# A nanobody against NADH dehydrogenase [ubiquinone] 1 alpha subcomplex assembly factor 3

The target, from Polymorphobacter arshaanensis, had this sequence: MRPKTRRAANASRRVPNALRRASSRMLKFEPQHTDALLVEGYAGRGFVVGGNVWPEGVLVSARAVWALTALDCDAFTALETAEPAIELVLIGTGSTMQRPDLALLKALQAKGWATEFMDSRAAARTYNVLVNEGRHVAAGLLAT

The starting nanobody, numbered sequentially along its chain, was: EVQLVESGGGLVQAGGSLRLSCVASGIKVKLYSMAWYRQPPGNERDWVATIRIVGTDYADSVKGRFTVSRDNAKNTLYLQMNSLEPEDTATYYCWDRVYDIWGQGTLVTVSS

Every structure and effect reported here rests on a computed model of the interface, not on measurement.

## CDR1, CDR2 and the target's strands

Trial 1 introduced S33P/I53T. In CDR1, S33 hydrogen-bonded to the target's E116, while I53 in CDR2 lay against strand residues L88, A114 and E116 and bonded to E116 through its backbone. The variant was predicted to bind more weakly than the starting design, and no reliable pose emerged. Proline removes a hydroxyl and threonine offers less nonpolar surface, so either could have been responsible.

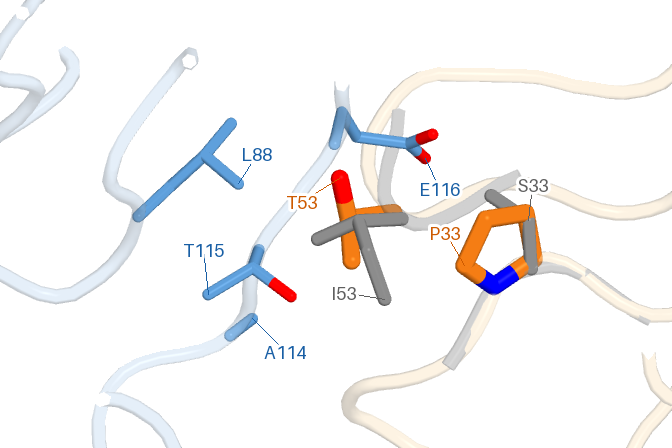
S33P/I53T laid onto the earlier pose near the target's L88, A114 and E116, with old side chains gray, new ones orange and target residues blue. Throughout, dashed lines are the polar contacts of just the one model drawn; some don't hold up in repeat predictions, and the text doesn't count them.

Trial 2 combined I53R/R97V, replacing the same isoleucine and a CDR3 arginine. R97 had rested on the target's F117, hydrogen-bonded to that residue's backbone, and used its own backbone to bond to the target's R99. Predicted binding was worse, and the nanobody could not be placed with confidence. A long, charged side chain may fit poorly against the target's L88 and A114, although valine's effect was not separated.

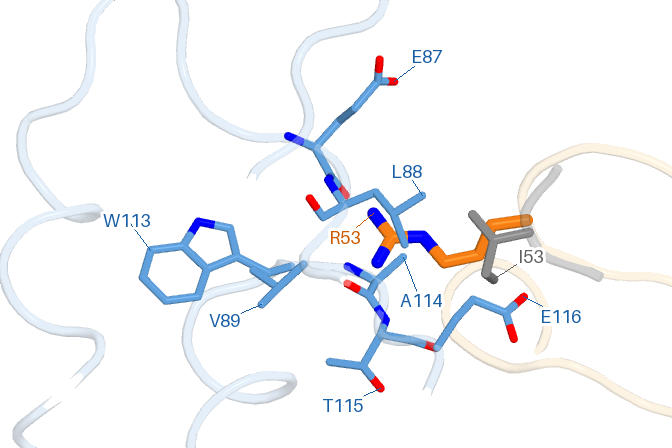
I53R laid onto the earlier pose beside the target's L88, A114 and E116.

In trial 3, L31I/Y32K altered neighbors in CDR1. L31 touched the target's Q109 and A114, and Y32 both leaned on Q109 and hydrogen-bonded to it. The pair was predicted to bind worse, with no trustworthy pose. Isoleucine branches closer to the backbone than leucine, and lysine trades a ring for a charge; either might have disturbed the fit around the target's Q109.

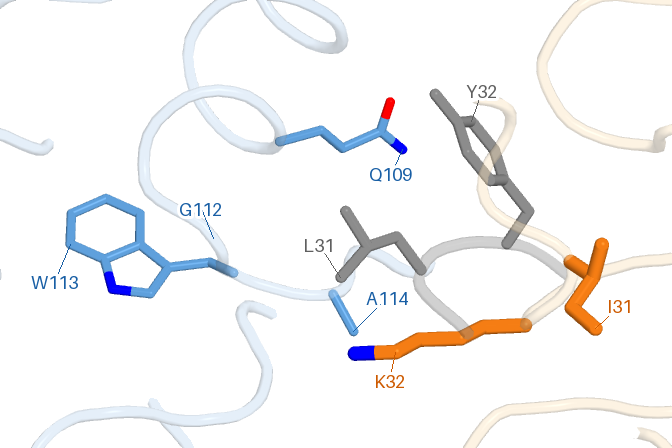
L31I/Y32K laid onto the earlier pose near the target's Q109 and A114.

## Along the target's helices

Trial 4 made L31E/V98E. Besides L31, with its contacts to the target's Q109 and A114, this replaced a CDR3 valine that touched the target's helical L105 and bonded through its backbone to the target's R99. Weaker binding was predicted, and the pose was uncertain. Both mutations put carboxylates where hydrocarbon had met the target, which probably made it costly to shed water.

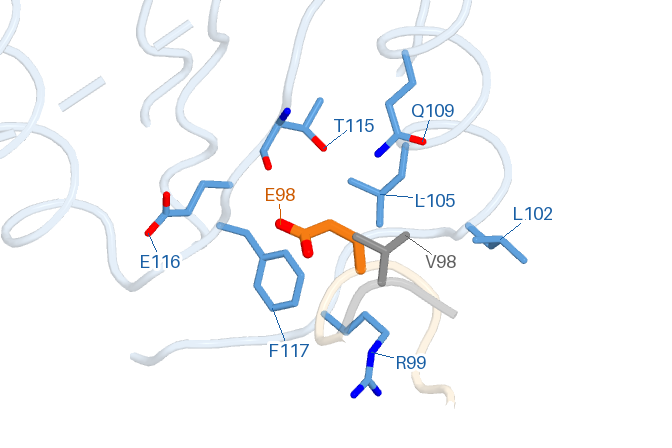
V98E with the target's R99, L102, L105 and Q109.

Trial 5 tested R97Y alone, at the position that lay on the target's F117 and hydrogen-bonded to both F117 and R99. It was predicted to bind about as well as the running best and was not kept. Tyrosine preserved the F117 packing and the backbone bond to R99 but lost the bond to the F117 backbone. Arginine's charge therefore seemed dispensable.

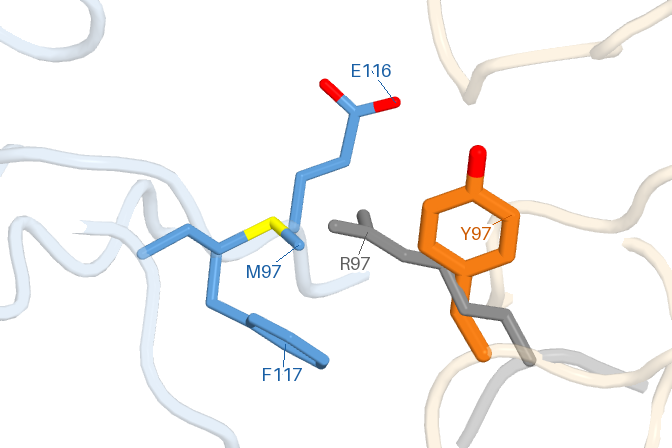
R97Y beside the target's M97, E116 and F117.

Trial 6 brought in L31T/V54N. L31 lay against the target's Q109 and A114, and V54 in CDR2 against L130 in a target helix. This variant was predicted to bind more weakly and yielded no dependable pose. Two hydrophobic contacts had been handed to polar residues, a plausible cause that could not be assigned to either site.

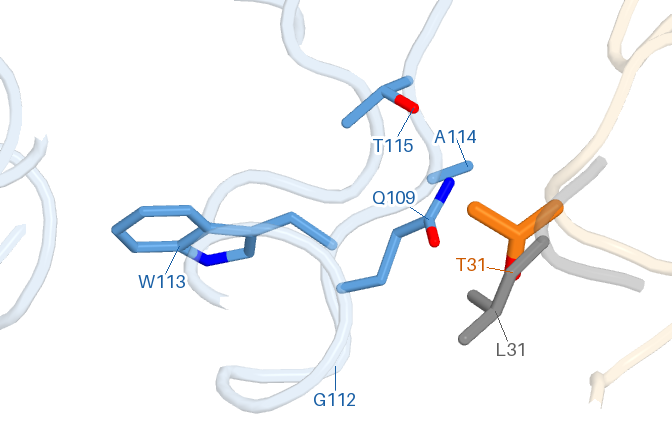
L31T laid onto the earlier pose near the target's Q109, A114 and T115.

Trial 7 paired Y32Q/D100E. Y32 had packed and hydrogen-bonded with the target's Q109, and D100 in CDR3 had formed a salt bridge with the target's R99. The design was predicted to bind far more tightly and became the running best. Q32 retained the hydrogen bond without the ring's packing, E100 both bridged to R99 and lay against it, and the binder's L31 gained a backbone bond to Q109. Glutamate's extra reach and glutamine's smaller bulk may each have helped the loops settle.

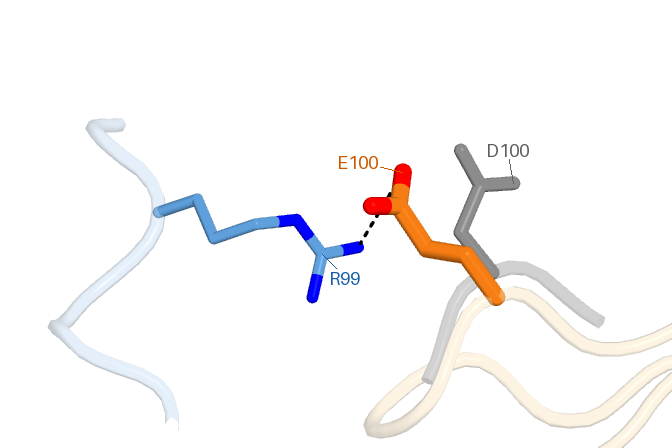
D100E next to the target's R99.

## Around the target's A114 to F117

Trial 8 added L31F/S33D to this design. L31 packed against the target's Q109 and A114 and bonded to Q109, while S33 hydrogen-bonded to the target's E116. Predicted binding was far worse. The pose shifted: F31 left Q109 for the target's E87 and L88, still touching A114, and D33 made a backbone bond to E116 but brought two negative charges together. The binder's Q32 lost its hydrogen bond, and new salt bridges from its K30 and R97 did not compensate. Ring bulk, repulsion or both probably displaced the loop.

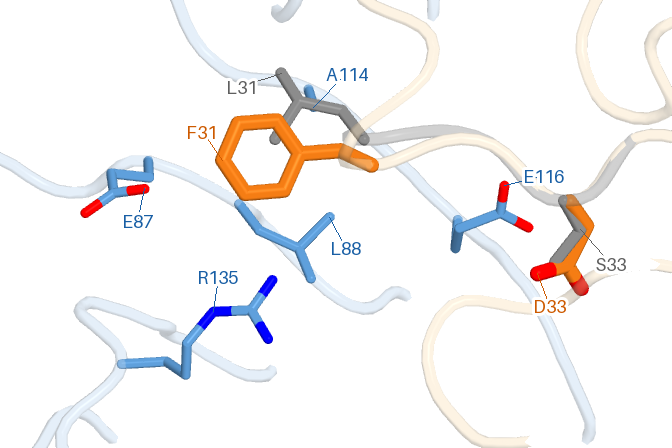
L31F/S33D near the target's E87, L88, A114 and E116, with the old binder laid onto the new pose.

Trial 9 made V29I/R97Q. V29 in CDR1 had no consistent contact with the target. R97 held its contacts with the target's F117 and R99, but its positive charge sat close to that of R99. The pair was predicted to bind better and was carried forward. Q97 kept only the F117 packing, and I29 stayed clear of the target. The binder's L31 gained a backbone-to-backbone bond with the target's T115, while Q32 lost its bond to Q109. Relief of repulsion may have contributed, but neutral tyrosine had brought no gain earlier, and I29 could have shaped CDR1.

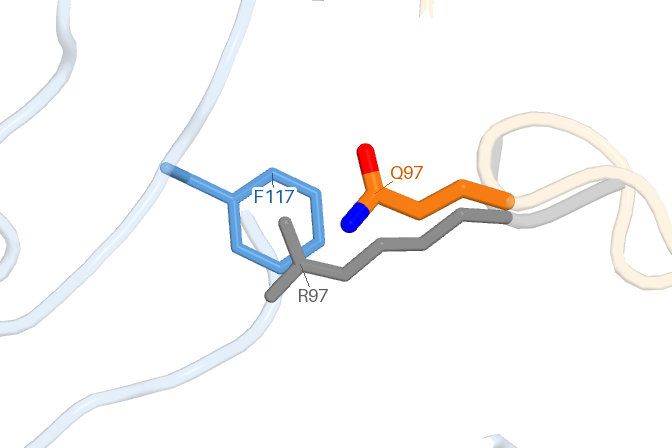
R97Q beside the target's F117, with the old binder laid onto the new pose.

In trial 10, L31M/V54Q replaced the leucine now bonded to the target's Q109 and T115 and packed against Q109 and A114, together with the valine on the target's L130. The result was predicted to bind more weakly than the running best. Yet M31 kept those contacts and also reached the target's G112 and W113, and Q54 kept L130 while hydrogen-bonding to the target's R135. The contacts did not explain the decline, though fixing two more flexible side chains in place may have carried a cost.

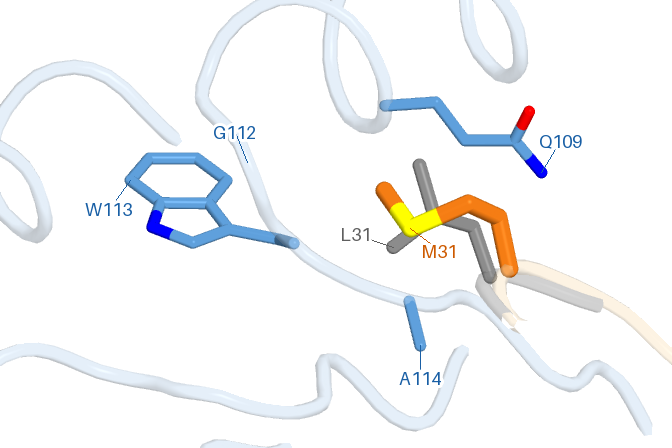
L31M among the target's Q109, G112, W113 and A114.

Trial 11 was K30R, at a CDR1 residue that only grazed the target's A114. Predicted binding was essentially unchanged, and the lysine was retained. Arginine made the same glancing contact, so exchanging one positive side chain for another probably mattered little at this edge.

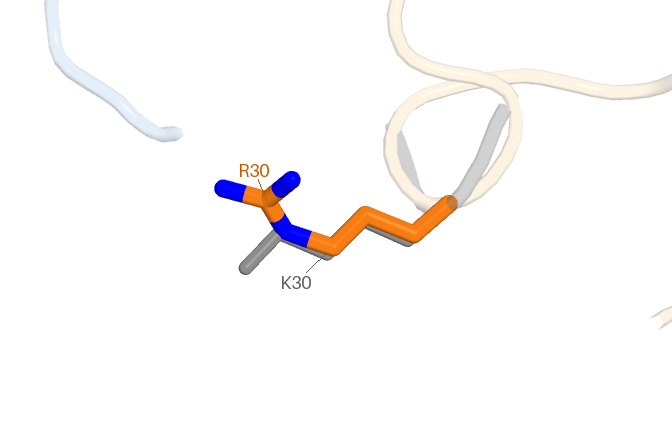
K30R, with no target residue near enough to be drawn.

Trial 12 changed CDR2 with T50I/R52L. T50 made no lasting contact with the target, whereas R52 lay against the target's E116. The variant was predicted to bind far worse. I50 remained out of contact and L52 still touched E116, so the contacts offered no explanation. Losing a positive charge near the glutamate, or altering the loop's internal support, might have been responsible.

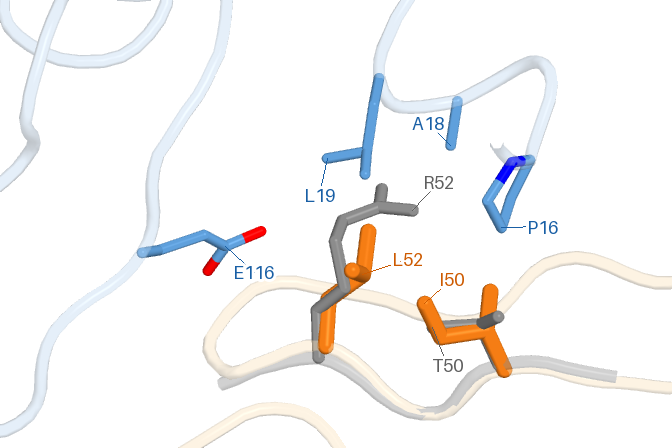
T50I/R52L with the target's P16, A18, L19 and E116, the old binder laid onto the new pose.

## CDR3 and the neighboring CDR1 contacts

Trial 13 tested V98L, where valine touched the target's L105 and made a backbone bond to the target's R99. Tighter binding was predicted, and this became the running best. Leucine kept both interactions and extended to the target's L102 and Q109. The binder's Q32 and Q97 regained their bonds to Q109 and R99, respectively, although R52 left the target's E116. Since the mutation stood alone, the gain belonged to leucine, probably because it covered the helix face more fully.

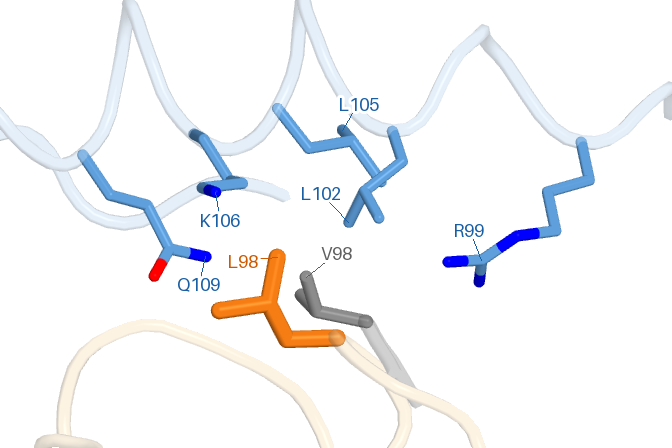
V98L against the target's R99, L102, L105, K106 and Q109.

Trial 14 combined L31R/Q97I. L31 packed against the target's Q109 and A114 and made backbone bonds to Q109 and T115; Q97 lay on the target's F117 with a backbone bond to R99. This design was predicted to bind far more weakly. R31 kept the backbone bonds and A114 but exchanged Q109 packing for the target's G112. I97 preserved glutamine's contacts, and the binder's S33 bonded to the target's E116. A charge at leucine's site may have been costly, but the contacts changed too little to show the cause.

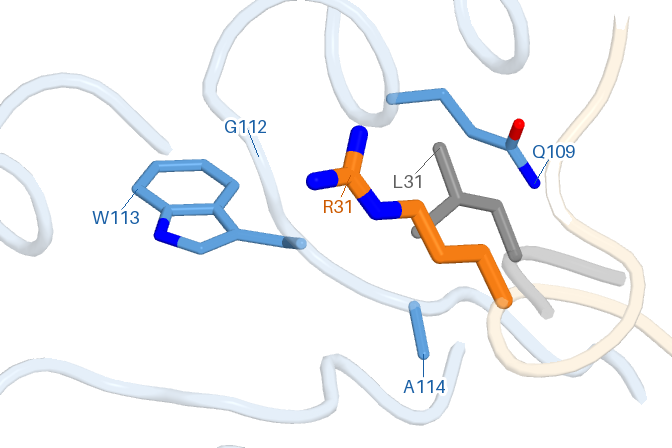
L31R near the target's Q109, G112, W113 and A114.

Trial 15 made S33N, replacing a serine that by then scarcely reached the target's E116. Predicted binding became far worse. Asparagine did hydrogen-bond to E116, but the pose moved and the binder's I53 lost its packing against that residue. The site apparently had little room for a larger side chain, even one that supplied a hydrogen bond.

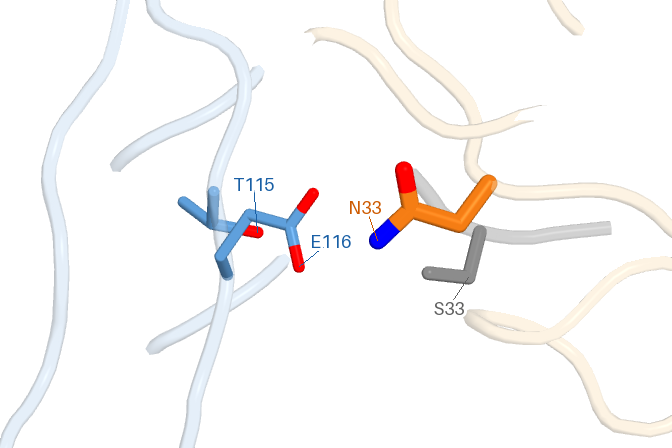
S33N beside the target's T115 and E116.

Trial 16 introduced Q97R/Y99K. Q97 contacted the target's F117 and R99, and the binder's Y99 in CDR3 rested on the target's L102 and K106. The pair was predicted to bind far more weakly, and no credible pose was found. It added positive charges near the target's R99 and K106 and removed a ring from the helix. Arginine at 97 had been tolerated earlier, which made lysine the likelier cause without isolating it.

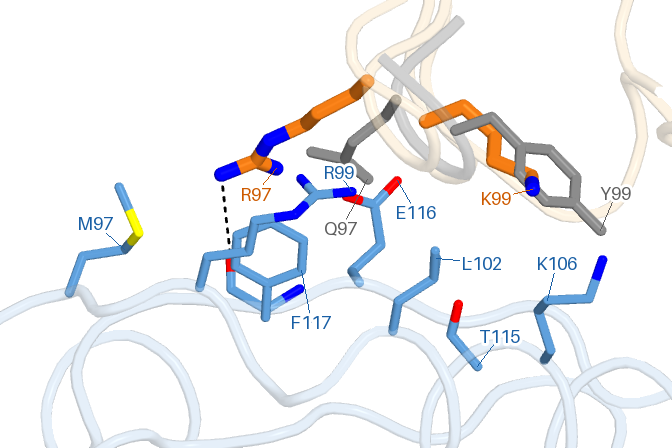
Q97R/Y99K near the target's R99, L102, K106 and F117.

Trial 17 made L31I/L98F. L31 held its contacts with the target's Q109, A114 and T115, while L98 covered the target's L102, L105 and Q109 and bonded to R99. Far worse binding was predicted, with the placement left unresolved. Phenylalanine may have overfilled the space along the helix, but L31I had also appeared in the weaker variant of trial 3 and could have contributed.

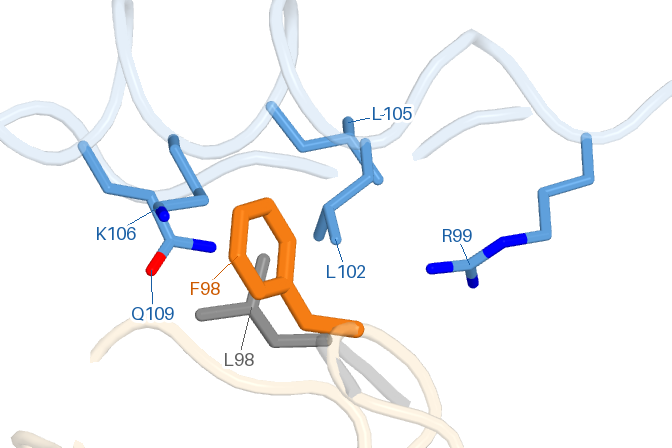
L98F laid onto the earlier pose beside the target's L102, L105 and Q109.

## What the target favors

The best design came from trial 13 and carried V29I/Y32Q/R97Q/V98L/D100E. It was predicted to bind far more tightly than the starting nanobody, with a confidently modelled interface.

Its sequence was: EVQLVESGGGLVQAGGSLRLSCVASGIKIKLQSMAWYRQPPGNERDWVATIRIVGTDYADSVKGRFTVSRDNAKNTLYLQMNSLEPEDTATYYCWDQLYEIWGQGTLVTVSS

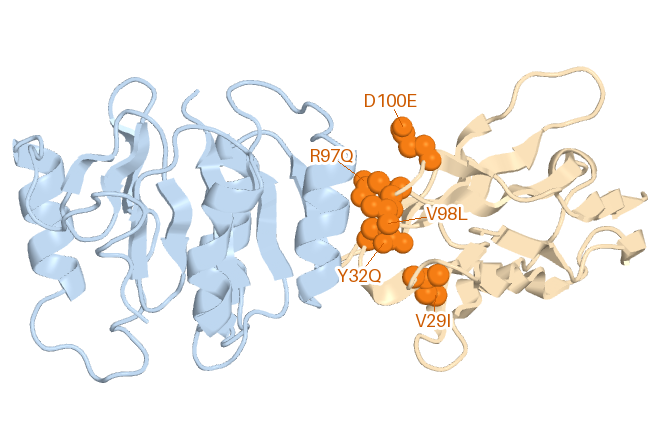
The final complex, with the target pale blue, the binder pale orange and the side chains that differ from the start as orange spheres.

The predictions favored hydrophobic cover for the target's L102 to Q109 helix, supplied by binder L98 and Y99, with leucine preferred to valine at 98. Beside the target's R99, they favored an acidic residue at binder position 100, glutamate in the best design. Position 97 needed no charge to pack against the target's F117.

In CDR1, the favored arrangement had L31 against the target's Q109 and A114, its backbone bonded to Q109 and T115, with Q32 as another polar partner for Q109. Every variant replacing L31 was predicted to bind worse, though each carried a second mutation. In CDR2, the best design retained nonpolar I53 on the target's L88, A114 and E116 and V54 on L130, along with T50 and R52.

The predictions argued for keeping binder position 33 small and, less certainly, against polar or charged replacements at hydrophobic contacts, like charges near the target's R99, K106 or E116, and aromatic bulk at binder positions 31 and 98. An extra hydrogen bond was no advantage when it came with a disturbed fit.